Biochemist: The target is single-stranded DNA-binding protein from Desertihabitans: MVHPDAVAPGRGRREDRAVDAFVTMNGWVGTDVQAYDGPSAFATFRLGATPRFRRNGDWVDGPTNWISVRCYRSLAENVAGSVRKGEPVVVTGRLRTSSWTDQSGETRDRLVLEASVVGHDLSLGTTTFRRTEKSVPEEVSEDEREAMISSMEQRQAAEVTAVAG

The starting nanobody, numbered sequentially like the target, is: QVKLQESGGGLVQPGESLTLSCAVSVRVLDIVIVGWYRQAPGKQREMVASILGDRYLNYLDSVKGRFTVSRDNTKNTVKLQMNSLKPEDTAIYYCNAVLDPDFEIESYWGQGTQVTVSS

Co-folded model of the target and the binder:
Amino acid sequence: MVHPDAVAPGRGRREDRAVDAFVTMNGWVGTDVQAYDGPSAFATFRLGATPRFRRNGDWVDGPTNWISVRCYRSLAENVAGSVRKGEPVVVTGRLRTSSWTDQSGETRDRLVLEASVVGHDLSLGTTTFRRTEKSVPEEVSEDEREAMISSMEQRQAAEVTAVAG
Amino acid sequence: QVKLQESGGGLVQPGESLTLSCAVSVRVLDIVIVGWYRQAPGKQREMVASILGDRYLNYLDSVKGRFTVSRDNTKNTVKLQMNSLKPEDTAIYYCNAVLDPDFEIESYWGQGTQVTVSS
């Protein structure tokens, strides 16, 4: 009797074929952080990473690798408020291909780093941490206040469960 | 040159539905934010719904559960499904796209489409 191969239940075929390139890069912030001034939070900066190679007993610098870092939502706000040009950072995220047509009609392609985490590289300095504040504006509607409190309670409950587990 | 073209507006009764569509004129776009804004007479333009990085959805609180933003990558279109429409939803609706080609943020707007919900 021949047993057919079974597809695992509960999974889509697209998910079985999707491959994200997750990377971590150390470098420095090469530009001021640009933030999109609108209700949807987006921030971007260039990350420079200069590799060093050992050749004939000496360390030498290779060409600097430049990549644009893209941050969304609360990460964008926190990065825009925390990270400045010249500072050493570690970025973890997904590589994405950015493509567009320029003014001359040519297609341009760039790799960009869609960040999941941005942190200062503490091997090169110190920083002062401040937790993201979930402030309730002094005069907000009761519905908005209730939504904020419920969201905070849900996140706090999840943290307690994670610590206990 | 990037151009945005809205369609699907009109006059409807309270409780009815409309679908807005925004066509983006070029096929190769590096869109970091795409979404819908609205402006009622005498009011400031406000964000209604947006898609960030093809991953995150953001909605104005008053439309959550009634409106759905989606993107059709094969047709370079963005749609806003508007259900349970109310007179308060009456406005000109604008499509907006934010691009970051070569680390230079650019923002583009459509001409707008009128949505009128009779009172």

Structural biologist: All structures and outcomes here are computed, not measured, with each effect coming from a comparison of predicted interfaces.

Biochemist: The first trial is V98→I in the binder's CDR3, where valine rests against target Y36. Does the variant bind less or more avidly?

Structural biologist: About equally, by prediction, so valine stays. Isoleucine still meets Y36. The pose shifts and polar contacts form elsewhere, without a net benefit.

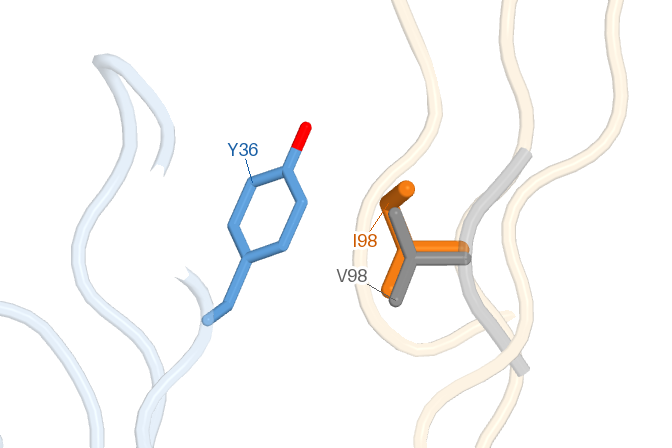
V98→I beside target Y36, with the old side chain gray, the new one orange and target residues blue. Throughout, dashed lines are the polar contacts of just the one model drawn; a bond that most other predictions lack is treated as absent in the text.

Biochemist: CDR2's R55 pairs with target E114 and leans on R94, close to its positive charge and R96's. What's the verdict on R55→K?

Structural biologist: No real predicted change, so R55 remains. In a shifted pose, lysine loses the salt bridge and still puts positive charge near target R94.

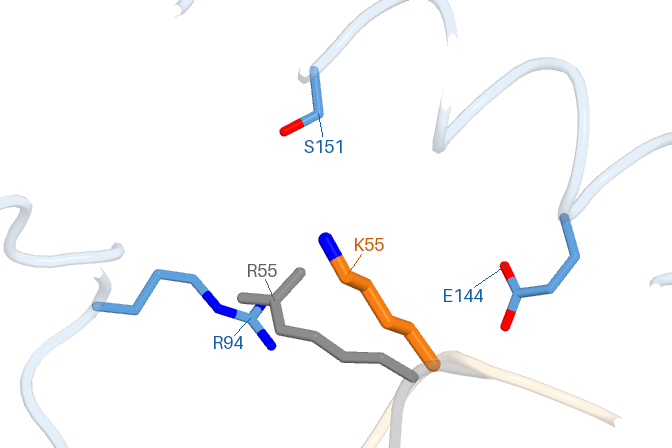
R55→K with target R94, E144 and S151, the old binder overlaid on the new pose.

Biochemist: CDR3's D100 touches target F42 and forms a salt bridge with R70. Does D100→E bind less well?

Structural biologist: No, it is predicted to bind better and becomes the running best. The pose adjusts, and glutamate keeps both contacts while hydrogen-bonding to target T44 and S68 and pairing with R110. Its extra methylene probably brings the carboxylate within reach of these partners.

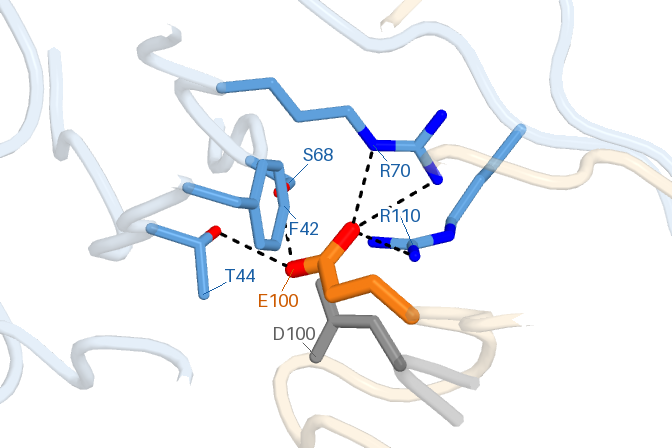
D100→E among target F42, T44, S68, R70 and R110.

Biochemist: Next is G53→F + Y56→R + Y59→E + N96→V. Binder G53 grazes target Y72 and E114, Y56 lies against Y72 and R73, Y59 has no steady partner, and N96 brushes Y36. Less avid or more?

Structural biologist: Far less, the prediction says, and the set is dropped. No reliable pose emerges. Bulk at 53 or positive charge beside target R73 could be responsible, but the substitutions cannot be separated.

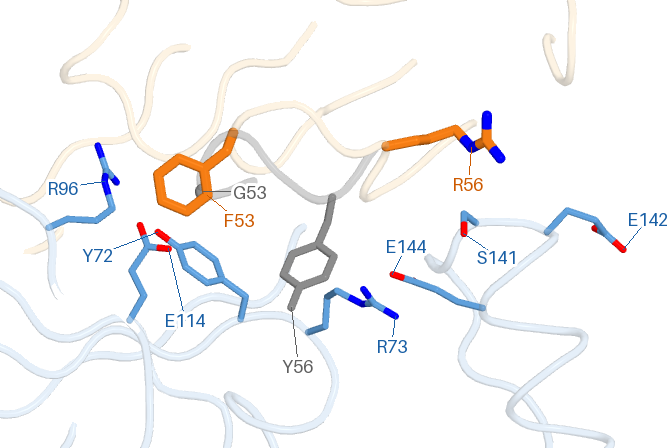
G53→F and Y56→R overlaid on the earlier pose, near target Y72, R73, R96 and E114.

Biochemist: With E100 in place, binder V98 still rests on target Y36. What's the verdict on V98→I now?

Structural biologist: Unfavorable: weaker predicted binding, so valine stays. Isoleucine keeps Y36, but the pose moves. Perhaps the arrangement with E100 tolerates the extra bulk less well than the starting one.

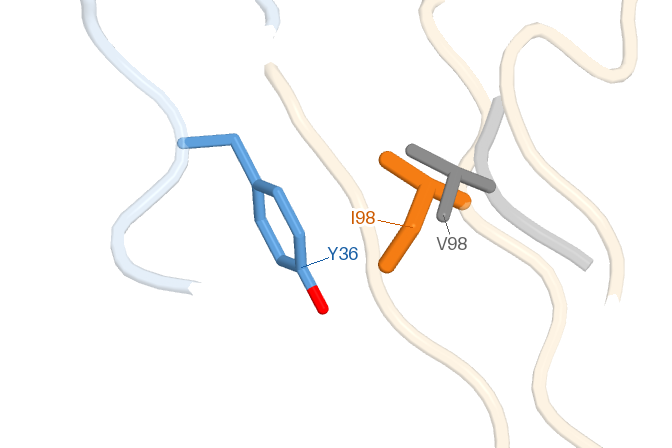
V98→I in the E100 design, beside target Y36.

Biochemist: In CDR1, V28 now lacks a steady partner and L29 only skims target S99. Does V28→I + L29→Y bind less well?

Structural biologist: No, about as well in the model, and neither is kept. I28 finds no partner. Y29 gains a backbone hydrogen bond with target R96, to no evident advantage.

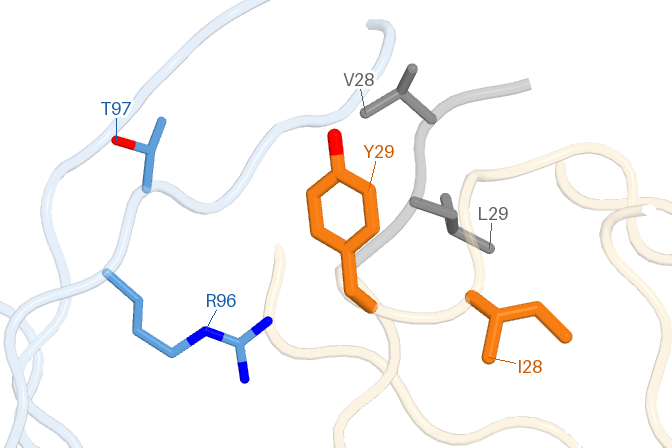
V28→I + L29→Y with target R96 and T97, the old binder overlaid on the new pose.

Biochemist: Is V98→M, replacing that same valine against target Y36, less or more avid than the running best?

Structural biologist: Much less avid, as computed, so it is discarded. Methionine also touches Y36, so the contacts alone don't explain the drop. Together with the isoleucine results, it suggests this spot suits a compact side chain.

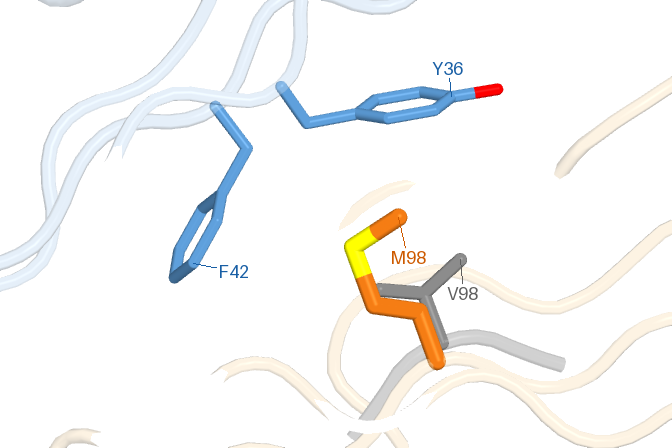
V98→M with target Y36 and F42.

Biochemist: CDR3's P101 sits against target W100, while F103 contacts R46 and S68 and makes a backbone hydrogen bond with Q34. What's the verdict on P101→A + F103→G?

Structural biologist: Favorable: stronger predicted binding, and both enter the running best. Alanine keeps W100, glycine makes a backbone hydrogen bond with target S68, and binder D102 gains a salt bridge with R46. A slimmer, more flexible loop may settle closer, though neither substitution can be credited alone.

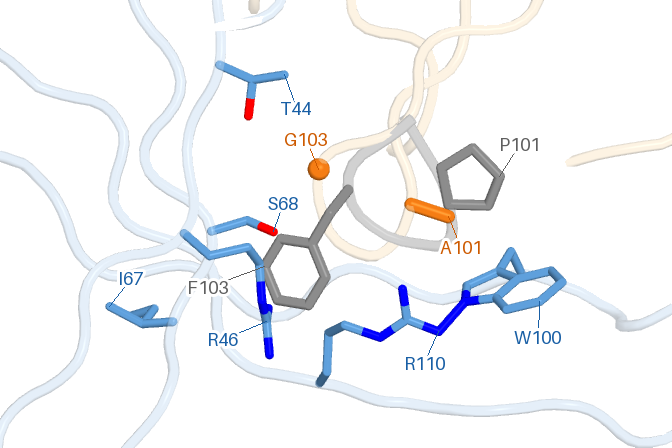
P101→A + F103→G with target R46, S68, W100 and R110.

Biochemist: Neither V34 in CDR1 nor E106 in CDR3 steadily touches the target. Does V34→M + E106→Y bind less well?

Structural biologist: No, predicted binding is about the same, so the running best stands. Neither new side chain finds a partner. The pose shifts, and binder D54 loses a salt bridge with target R94.

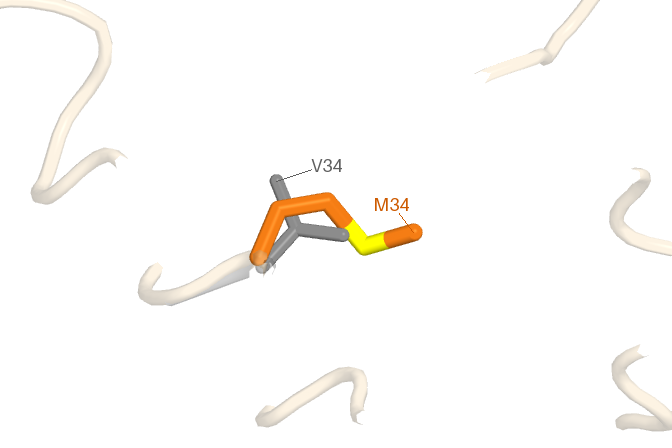
V34→M, with the old binder overlaid on the new pose and no target residue close enough to draw.

Biochemist: Binder D102 forms salt bridges with target R46 and R110. Is D102→Q less or more avid?

Structural biologist: About equally avid in the prediction, and aspartate stays. Neutral glutamine only brushes those arginines, and binder V32 loses touch with target Y72. The salt bridges may contribute little, as is common where water competes for charged groups.

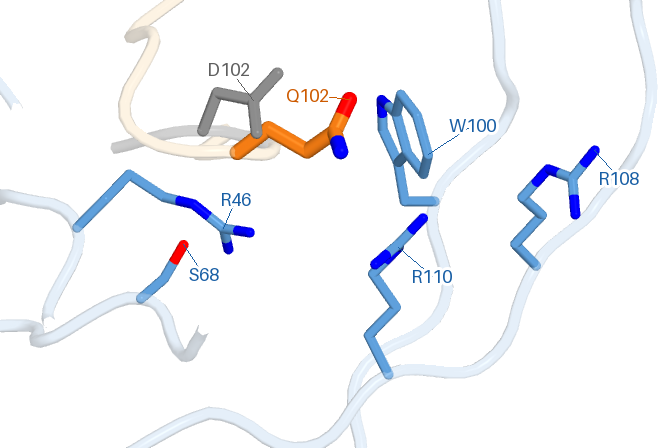
D102→Q near target R46, S68, W100 and R110.

Biochemist: CDR1's I33 nestles against target Y36, S40 and F42. What's the verdict on I33→F?

Structural biologist: Unfavorable: binding is predicted to weaken, so isoleucine remains. Phenylalanine touches target P39 and S40 but loses both aromatic partners, and the pose shifts, rearranging the contacts of binder D30. The ring is probably too large for the space isoleucine fills.

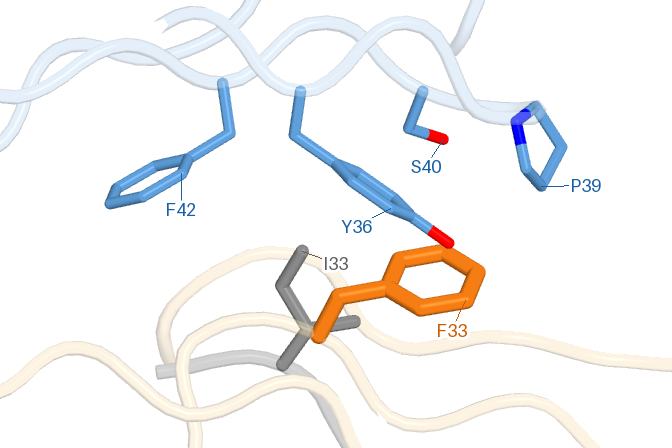
I33→F with target Y36, P39, S40 and F42.

Biochemist: Now V28→L + V34→M + R55→G + E106→Y, at binder positions that currently have no steady target contact. Does it bind less well?

Structural biologist: No, better by prediction, and the whole set joins the running best. Only Y106 gains a direct contact, against target W100. CDR2 also rearranges: L52 leaves target S40 for R73, D54 trades R94 for R73 and touches Y72, and Y56 lets go of Y72.

V34→M + E106→Y made no real difference by itself, so the gain seems to need L28, G55 or both. Glycine may let CDR2 resettle while removing positive charge from an arginine-rich region, but no variant isolates it.

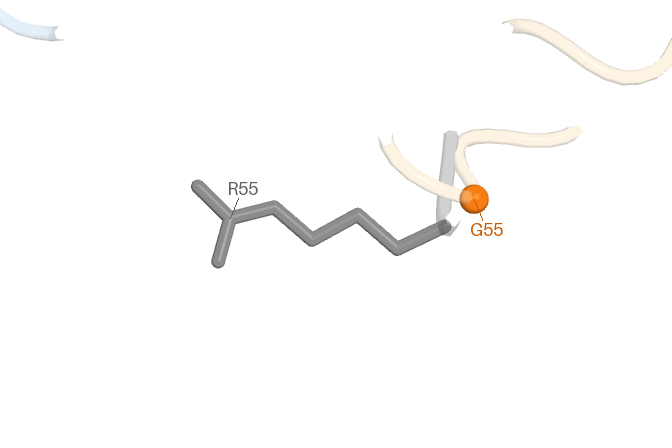
R55→G, with no target residue close enough to draw.

Biochemist: Binder G53 grazes target Y72, R96 and E114. D54 touches Y72 and pairs with R73, though near E114's negative charge. Is G53→W + D54→R less or more avid?

Structural biologist: Far less avid, as predicted, and it is set aside. The model finds no dependable pose. Tryptophan may not fit, and arginine would turn attraction to target R73 into repulsion. Both variants with a large ring at 53 lose the pose, but both also introduce an arginine nearby, so the cause stays open.

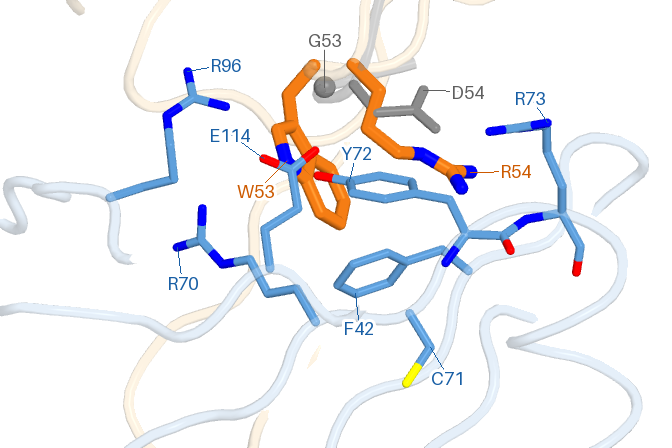
G53→W + D54→R overlaid on the earlier pose, near target Y72, R73, R96 and E114.

Biochemist: CDR3's E104 only skims target Q34 and T44. What's the verdict on E104→T?

Structural biologist: Indifferent: no real predicted change, so glutamate stays. Threonine makes no steady contact, suggesting that this side chain carries little of the interface.

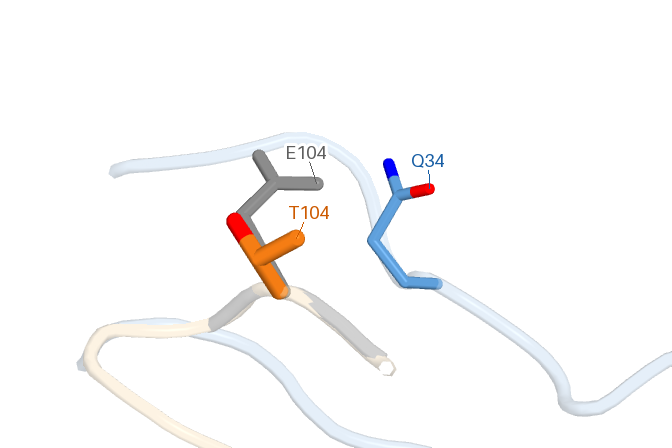
E104→T near target Q34.

Biochemist: CDR2's L52 lies against target Y72 and R73. Does L52→I bind less well?

Structural biologist: No, just as well in the model, and leucine is retained. Isoleucine keeps both partners and adds target S40. These similarly sized hydrophobic side chains seem interchangeable here.

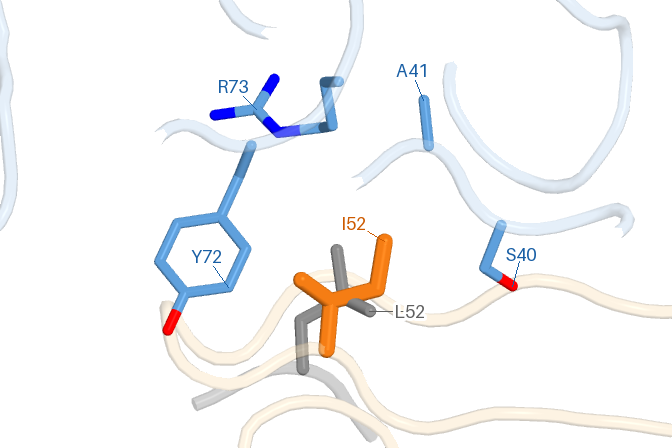
L52→I with target S40, A41, Y72 and R73.

Biochemist: Which design is best overall?

Structural biologist: The one carrying V28→L + V34→M + R55→G + D100→E + P101→A + F103→G + E106→Y. It is predicted to bind far better than the start, with a confidently modelled interface. Its sequence is: QVKLQESGGGLVQPGESLTLSCAVSVRLLDIVIMGWYRQAPGKQREMVASILGDGYLNYLDSVKGRFTVSRDNTKNTVKLQMNSLKPEDTAIYYCNAVLEADGEIYSYWGQGTQVTVSS

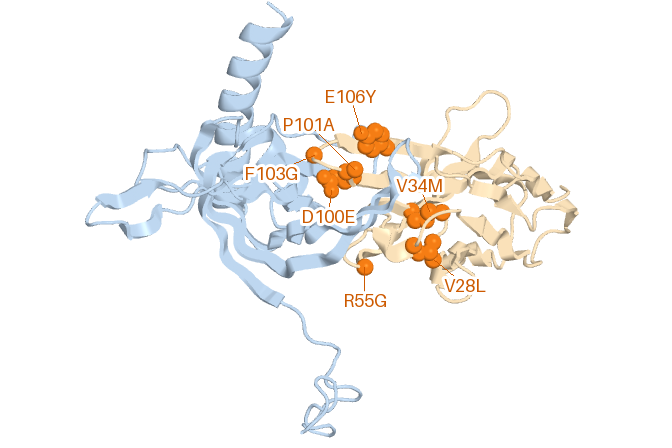
The final complex, with the target pale blue, the binder pale orange and side chains differing from the start as orange spheres.

Biochemist: So what does this target want from a binder?

Structural biologist: The predictions favor modestly sized aliphatic side chains against the target's Y36 and F42, supplied by binder V32, I33, V98 and I105. They favor glutamate over aspartate at binder position 100, reaching target T44, S68 and R70; this is the one gain traced to a single substitution. Small residues at 101 and 103 are favored as a pair, while the charge at 102 and the side chain at 104 appear to matter little.

Around that core, binder L99, A101 and Y106 cover target W100, R27 and D30 hydrogen-bond to S99, framework Y37 and M47 meet P39, and S50 bonds to S40. At target Y72 and R73, the preferred CDR2 has leucine or isoleucine at 52, aspartate at 54, tyrosine at 56 and glycines at 53 and 55, though most of these are not varied alone.

The predictions argue against enlarging binder I33 or V98, and against combining a bulky ring at 53 with a new arginine nearby in CDR2.